The target is a MoaD/ThiS family protein from Chloroflexota, a member of a group of small sulfur carriers. Its binding site here combines a largely hydrophobic strand surface, nearby helices and loops, and a glycine-rich C-terminal tail.

Target sequence: MRPKVKFILAGLLSKYAQGRREVEIEGGLTVERALEVLGIPSPMVGIVLVNGVQVTKDYFLQGDEVVKLVPLIGGG

Starting binder, an antibody Fv: VH: QVQLVQSGAEVKKPGASVKVSCKASGYTFTLSLMNWVRQAPGQGLEWIGWILPLSGETKYNEKFKGRVTMTRDTSISTAYMELSRLRSDDTAVYYCATLPLEEEYPFMYWGQGTLVTVSS VL: DIQMTQSPSSLSASVGDRVTITCKASQNVDFFLAWFQQKPGKAPKALIYSASNLKSGVPSRFSGSGSGTDFTLTISSLQPEDFATYYCQQLYSNPLTFGQGTKLEIK

Here is the predicted structure of the unmutated complex.
Amino acid sequence: MRPKVKFILAGLLSKYAQGRREVEIEGGLTVERALEVLGIPSPMVGIVLVNGVQVTKDYFLQGDEVVKLVPLIGGG
Amino acid sequence: QVQLVQSGAEVKKPGASVKVSCKASGYTFTLSLMNWVRQAPGQGLEWIGWILPLSGETKYNEKFKGRVTMTRDTSISTAYMELSRLRSDDTAVYYCATLPLEEEYPFMYWGQGTLVTVSS
Amino acid sequence: DIQMTQSPSSLSASVGDRVTITCKASQNVDFFLAWFQQKPGKAPKALIYSASNLKSGVPSRFSGSGSGTDFTLTISSLQPEDFATYYCQQLYSNPLTFGQGTKLEIK
Repeated sequence: MRPKVKFILAGLLSKYAQGRREVEIEGGLTVERALEVLGIPSPMVGIVLVNGVQVTKDYFLQGDEVVKLVPLIGGG
Repeated sequence: QVQLVQSGAEVKKPGASVKVSCKASGYTFTLSLMNWVRQAPGQGLEWIGWILPLSGETKYNEKFKGRVTMTRDTSISTAYMELSRLRSDDTAVYYCATLPLEEEYPFMYWGQGTLVTVSS
Repeated sequence: DIQMTQSPSSLSASVGDRVTITCKASQNVDFFLAWFQQKPGKAPKALIYSASNLKSGVPSRFSGSGSGTDFTLTISSLQPEDFATYYCQQLYSNPLTFGQGTKLEIK
């Protein structure tokens, strides 16, 4: 069993996750794939912080990371 | 407490440039879009653009592209907007307004405004 | 660019009235809609974000609704201090356009 990744949904992103501001999913996937699993449209995410460090959406999440997703305003 | 303090009023002649500053406190400066908005006398609000202080990325309203430059200095939590080749219809109050992207509901917080008067 | 059209452009109402201001987007903006109040000589203040979320400290008589293209700001029982101009702004697509404003006058 892979360790979980904690996602912190900043701004309006919680509306895509039924109002949840923190969600956990199993590791072993890219940030982009995690957005699909979470139902968060990739264009609505502007900044991805993994353990406080900005990364791209193709960053691979092993497990145990804390990922902060910050919305892109004007991305529609 | 989010606070935005803008530089003082300016009087300029047509053709000149103006640079307005906006010093921020009380929030994460780097993860908040700094918007610039103007309001001509008796008129509505007009969005000029924003800067993301983390990266320096900007988006400008096409109306101002080529005449506006937005910058920031993260070491002093200060944003700047420079408008060049001023003309009389640029007379307005210029606001900075921060949009803290990391908040669940990023409410826009506004500076006090800077009156820029362009006259011959 | 997404045009934001407010209705009405101005209105007069009495203390205690229910007031409704609408904002229509020329294209879908989902729920990325904010409302602001501006009193003469002052900077705007945020009232509502994401169409319906009231800022802390804003009186509960203010409410927002809508999604997509049609949005409403409601003041359930107008108070004298609500005299102001109200603006909507879409935050969906750059440029982040404002409505033209609605001036509310108290009779």

Binder residues carry H: for the heavy chain or L: for the light chain, and target residues have no prefix. Numbering is sequential along each chain. All structures are computed, and every outcome comes from comparing predicted interfaces rather than from measurement.

At the start, the heavy chain covers I47, L49 and V70, the light chain meets L12, K15, Y16 and M44, and both converge on I73 in the tail.

## Mutant 1: H:L99D and L:Y49F

H:L99 in CDR-H3 rests against I73, and the framework residue L:Y49 against L12. Binding with H:L99D and L:Y49F is predicted to worsen. No reliable pose emerges. Placing a charge beside hydrophobic I73 is a plausible cost, but it cannot be separated from the loss of the tyrosine hydroxyl.

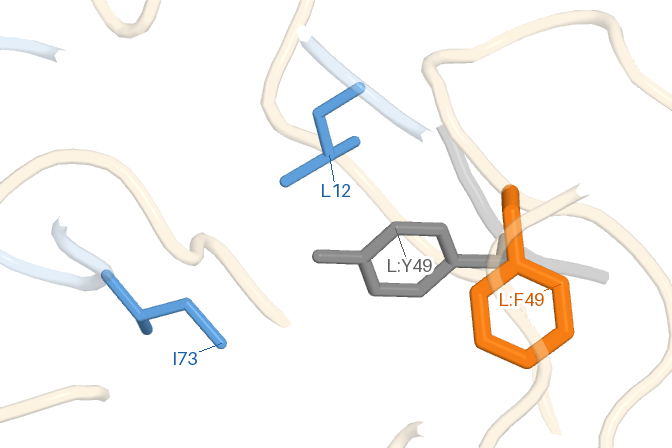
L:Y49F near L12 and I73, with the old side chain gray, the new one orange and target residues blue. Dashes in these pictures mark polar contacts in a single prediction; some don't hold up in repeat predictions, and the text doesn't count them.

## Mutant 2: L:S93Y and L:N94Y

In CDR-L3, L:S93 grazes G74 and G76, while L:N94 grazes I73 and G74. If the binder takes on both tyrosines, its predicted engagement with the target will likely be impaired. The complex cannot be placed with confidence. There may be too little room for two large rings beside the tail.

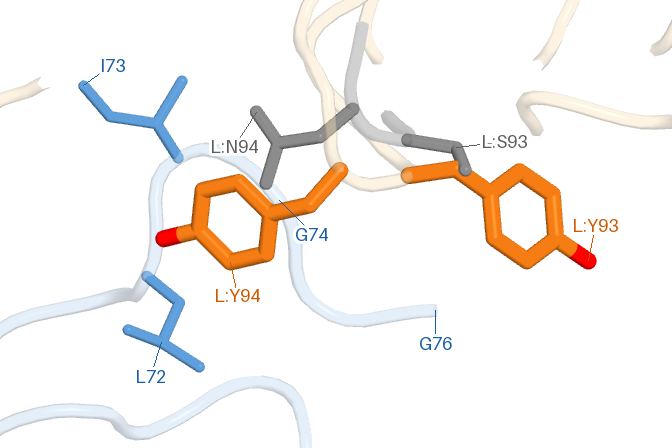
L:S93Y and L:N94Y beside L72, I73, G74 and G76.

## Mutant 3: H:L101A

H:L101 in CDR-H3 contacts V70 and I73, and its backbone hydrogen-bonds to that of G11. Following H:L101A, this binder is expected to bind the target more tightly, and the substitution is carried forward.

The alanine sits against P71. H:L31 gains V70, H:L54 gains Q54 and H:P106 gains I73, although other contacts lapse, including H:L33 with I73. A smaller side chain may let the surrounding loops settle more favorably.

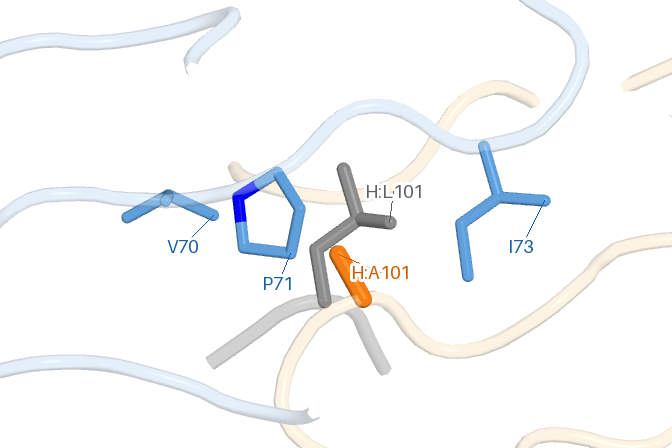
H:L101A with V70, P71 and I73.

## Mutant 4: H:L33S

In the best design so far, H:L33 in CDR-H1 lies against L72. Binding with H:L33S worsens in the prediction. Serine only brushes I73, and neighboring contacts rearrange, with H:W50 replacing H:L52 at L72. Serine is probably too short to support the tail.

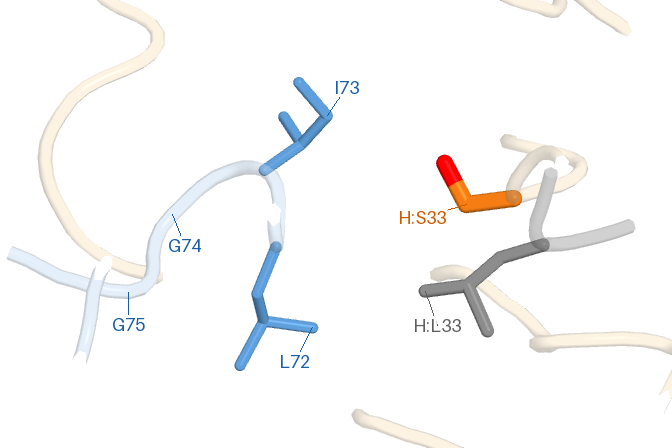
H:L33S beside L72 through G75.

## Mutant 5: L:L91M

L:L91 in CDR-L3 makes a backbone-to-backbone hydrogen bond with G74. If the binder takes on L:L91M, its modelled engagement will likely be preserved. Methionine keeps only a light touch on G74, and H:L52 leaves L72. These losses do not explain the unchanged result, and leucine stays.

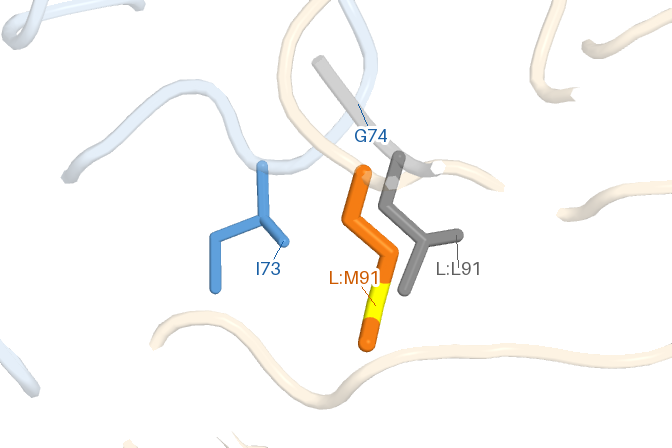
L:L91M next to I73 and G74.

## Mutant 6: H:L52F and L:S93N

H:L52 in CDR-H2 contacts I47 and L72, while L:S93 just reaches G76. Following H:L52F and L:S93N, this binder is predicted to bind far less tightly. There is no dependable pose to inspect. A rigid ring might crowd the surface around I47, but either substitution could be responsible.

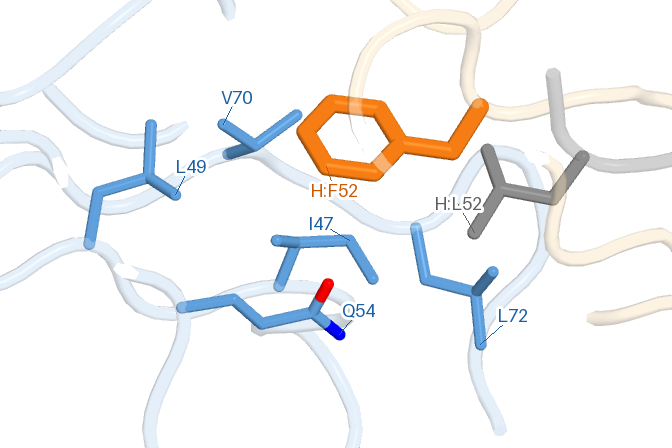
H:L52F among I47, L49, Q54, V70 and L72.

## Mutant 7: H:L99I and L:L91I

H:L99 now only skims I73, and L:L91 has its backbone bond to G74. Predicted binding with H:L99I and L:L91I improves, so both join H:L101A in the best design so far.

H:I99 packs against I73, whereas L:I91 lightly touches I73 and G74 without the bond. Isoleucine branches closer to the backbone than leucine, which may fit better around I73. The credit belongs to the pair, since neither is tested alone.

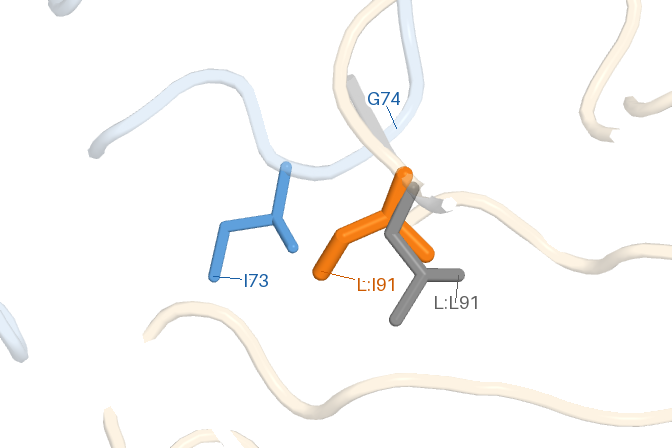
L:L91I next to I73 and G74.

## Mutant 8: H:L33I and H:P100T

H:L33 now rests on G74, and H:P100 in CDR-H3 grazes I73. If the binder takes on H:L33I and H:P100T, its computed engagement will likely be severely impaired.

The pose shifts. Isoleucine only brushes P71 through I73, threonine finds no steady partner, and H:L31 loses I47 and V70. Removing proline may loosen CDR-H3, or the altered branching at H:33 may fit poorly.

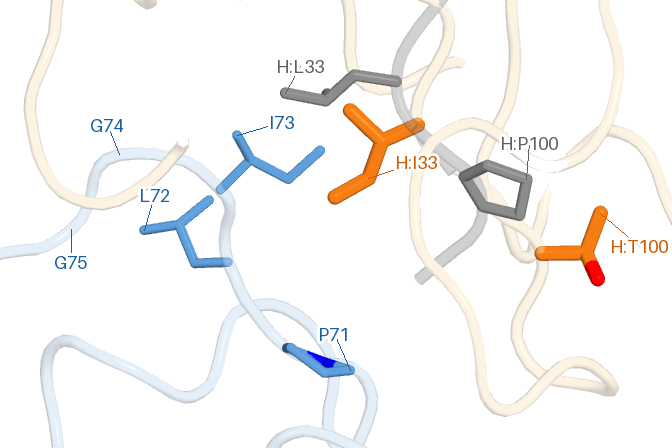
H:L33I and H:P100T along P71 through G75.

## Mutant 9: H:I99L and H:A101L

H:I99 contacts I73 and H:A101 contacts P71, and this mutant restores both starting leucines. Following these reversions, the binder is expected to bind far less tightly.

H:L99 still meets I73, and H:L101 spans V70, P71 and I73, but H:L31 loses I47 and V70. As mutant 3 suggests, bulk at H:101 may gain local contacts at the expense of the wider fit.

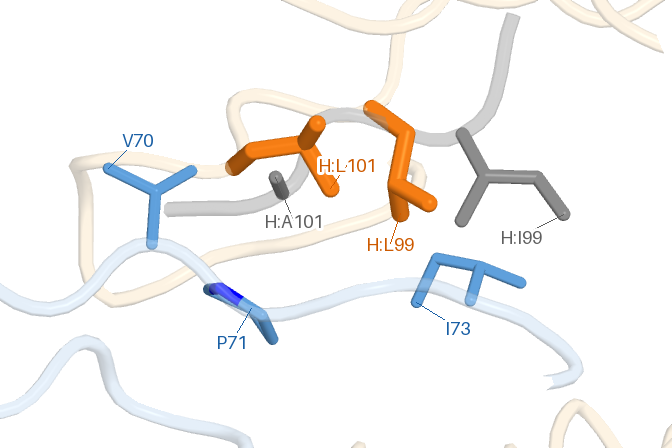
H:I99L and H:A101L with V70, P71 and I73.

## Mutant 10: H:L31S and H:E104I

H:L31 in CDR-H1 covers I47 and V70, while H:E104 in CDR-H3 skims G11. Binding with H:L31S and H:E104I is predicted to worsen sharply. No trustworthy pose results. Serine would cover the hydrophobic strands poorly, and isoleucine removes a charge from CDR-H3, so both may contribute.

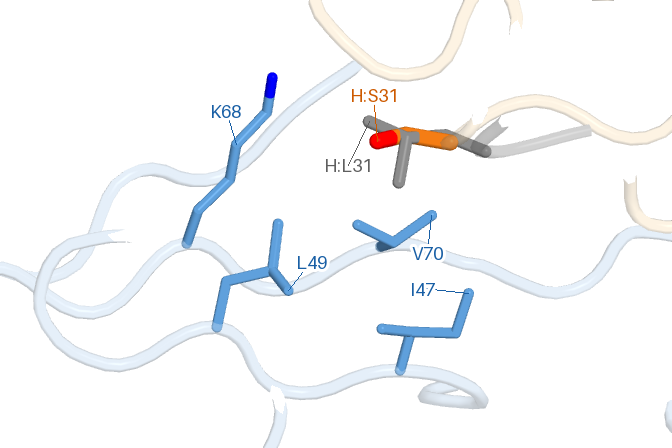
H:L31S facing I47, L49, K68 and V70.

## Mutant 11: H:W50L and L:I91Y

H:W50 in CDR-H2 lies against G75, and L:I91 lightly touches I73 and G74. If the binder takes on H:W50L and L:I91Y, its predicted engagement will likely be greatly impaired. The pose is too uncertain to assign contacts. Removing one broad ring and adding another elsewhere may distort the space that holds the tail.

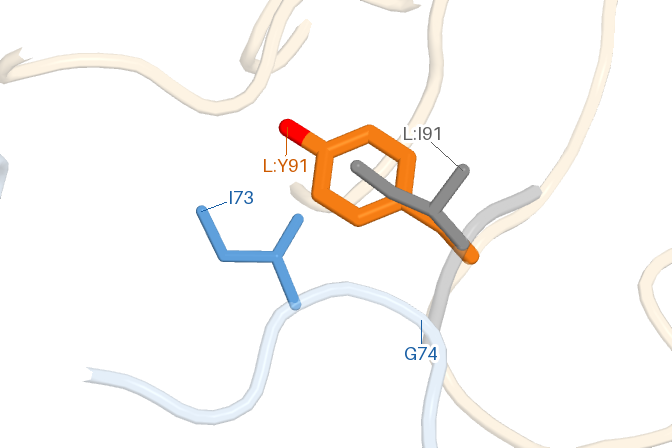
L:I91Y near I73 and G74, with the mutant laid onto the earlier design's pose.

## Mutant 12: H:L33Q and H:E103D

H:L33 contacts G74, and H:E103 in CDR-H3 just reaches G11 and L12. Following H:L33Q and H:E103D, this binder is predicted to bind more tightly, and both are carried forward.

In a shifted pose, H:Q33 packs against I73 and hydrogen-bonds to its backbone, while H:D103 bonds backbone to backbone with G11. H:W50 moves from G75 to L72, and H:E104 reaches R21. Glutamine plausibly suits the tail by offering both reach and an amide for exposed backbone, though the shorter acid may also help.

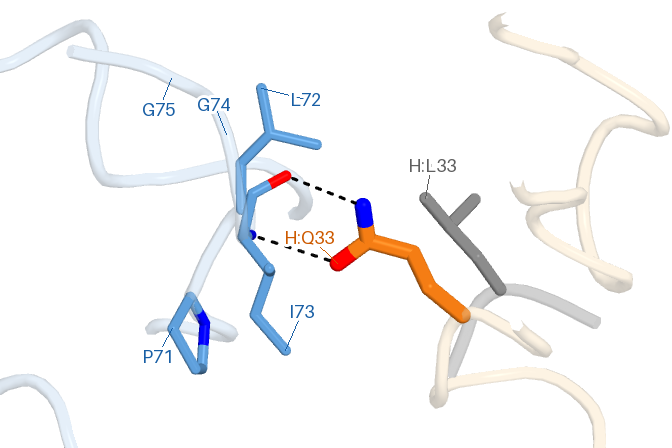
H:L33Q along P71 through G75.

## Mutant 13: L:F31W

L:F31 in CDR-L1 lies against the helical residues K15 and Y16. Modelled binding with L:F31W holds. Tryptophan keeps both partners, but K15 loses its packing with L:S50 and its hydrogen bond with L:N53. Either aromatic ring seems adequate, and phenylalanine stays.

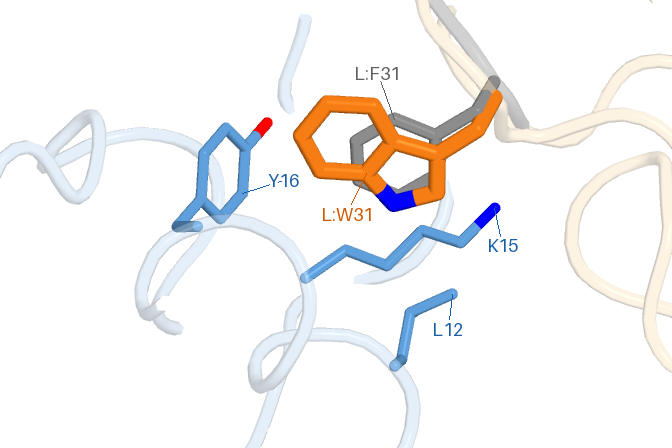
L:F31W beside L12, K15 and Y16.

## Mutant 14: H:Q33G and L:F32Y

H:Q33 holds I73 through packing and a hydrogen bond, and L:F32 in CDR-L1 contacts L12, Y16 and M44. If the binder takes on H:Q33G and L:F32Y, its engagement is expected to be severely impaired.

Glycine makes no lasting contact, and tyrosine keeps L12 and M44 but not Y16. The pose shifts, and CDR-H3 loses contacts with G11 and R21. Removing the glutamine may release an anchor, though this pair alone cannot show that.

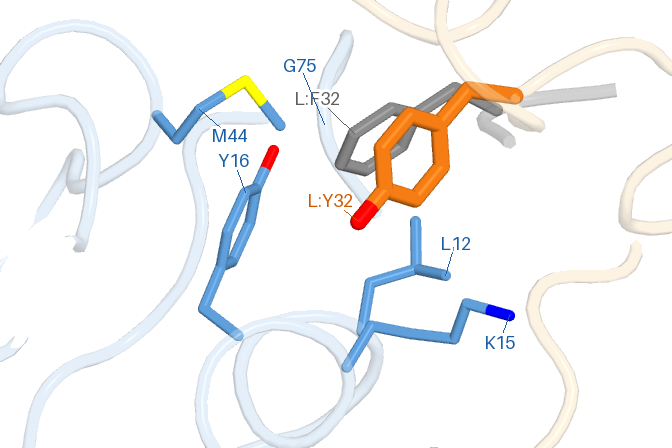
L:F32Y among L12, K15, Y16, M44 and G75.

## Mutant 15: L:F31L

This substitution replaces the L:F31 ring that rests on K15 and Y16. Following L:F31L, the binder is predicted to bind less tightly. Leucine has no steady target contact, and K15 trades its hydrogen bonds with L:S50 and L:N53 for a salt bridge with L:D30. Since tryptophan is tolerated, this position appears to need a broad aromatic surface more than hydrophobicity alone.

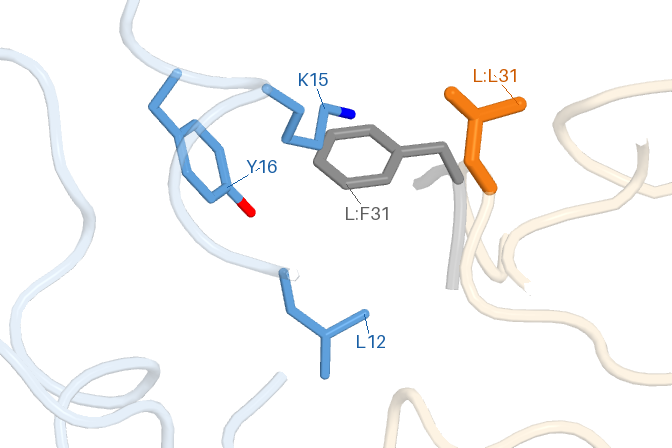
L:F31L beside L12, K15 and Y16.

## Mutant 16: H:L31M and L:N94S

H:L31 now covers I47 and L49, while L:N94 touches G74 and hydrogen-bonds to its backbone. Computed binding with H:L31M and L:N94S worsens greatly.

Serine still bonds to G74, but methionine contacts L49 and K68, leaving I47. H:L52 also loses I47, and the salt bridge from H:E102 to K68 disappears. This suggests disruption at the strands, although neither substitution is isolated.

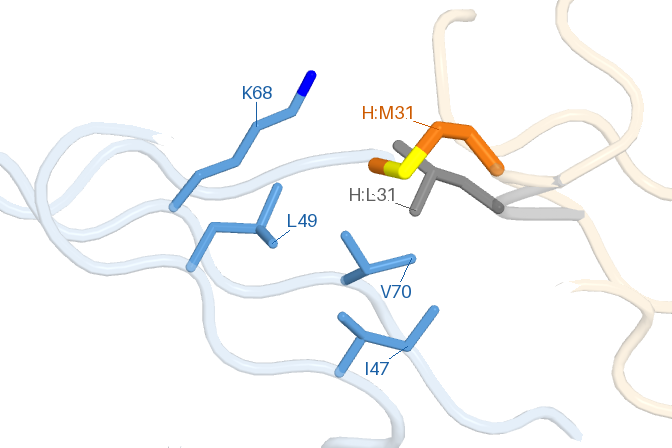
H:L31M facing I47, L49, K68 and V70.

## Mutant 17: L:F32Y

L:F32, which contacts L12, Y16 and M44, now changes on its own. If the binder takes on L:F32Y, its predicted engagement will likely be preserved, and the substitution is not adopted.

Tyrosine keeps L12 and M44 and hydrogen-bonds to Y16, perhaps offsetting the contacts L:S50 loses with K15. This tolerance points to H:Q33G as the main cause of the decline in mutant 14.

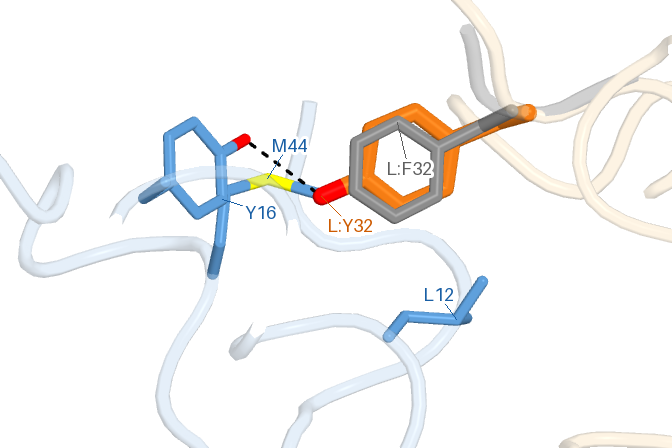
L:F32Y with L12, Y16 and M44.

## What the target wants

The best design overall is mutant 12, which carries H:L33Q, H:L99I, H:L101A, H:E103D and L:L91I. It is predicted to bind far better than the starting design, with moderate confidence in the modelled interface.

Final sequence: VH: QVQLVQSGAEVKKPGASVKVSCKASGYTFTLSQMNWVRQAPGQGLEWIGWILPLSGETKYNEKFKGRVTMTRDTSISTAYMELSRLRSDDTAVYYCATIPAEDEYPFMYWGQGTLVTVSS VL: DIQMTQSPSSLSASVGDRVTITCKASQNVDFFLAWFQQKPGKAPKALIYSASNLKSGVPSRFSGSGSGTDFTLTISSLQPEDFATYYCQQIYSNPLTFGQGTKLEIK

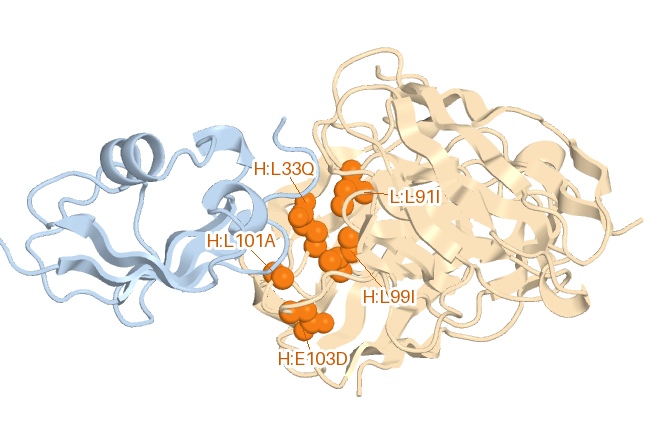
The final complex, with the target pale blue, the binder pale orange and side chains that differ from the start as orange spheres.

The predictions favor a binder that holds the tail through both hydrophobic packing and backbone hydrogen bonds. Aliphatic H:I99, L:I91 and L:L96 surround I73, H:W50 meets L72, and H:Q33 supplies an amide for the I73 backbone. Residues L:91 to L:94 bond along G74 to G76, where the target offers only backbone. Nearby, H:101 does better as alanine than as leucine.

Away from the tail, they favor leucines at H:31, H:52 and H:54 over the I47 and L49 patch, and aromatic rings at L:31 and L:32 against the surface around Y16. Acidic H:E102 and H:E104 pair with K68 and R21, while the H:D103 backbone bonds to G11. Several of these roles rest on modelled contacts alone.

The clearest things to avoid are a very short side chain at H:33 and leucine at H:101 or L:31. With less certainty, because they appear only in paired substitutions, the predictions also disfavor a charge at H:99, new rings at H:52, L:91, L:93 or L:94, and the replacements tried for H:L31, H:W50 and H:P100.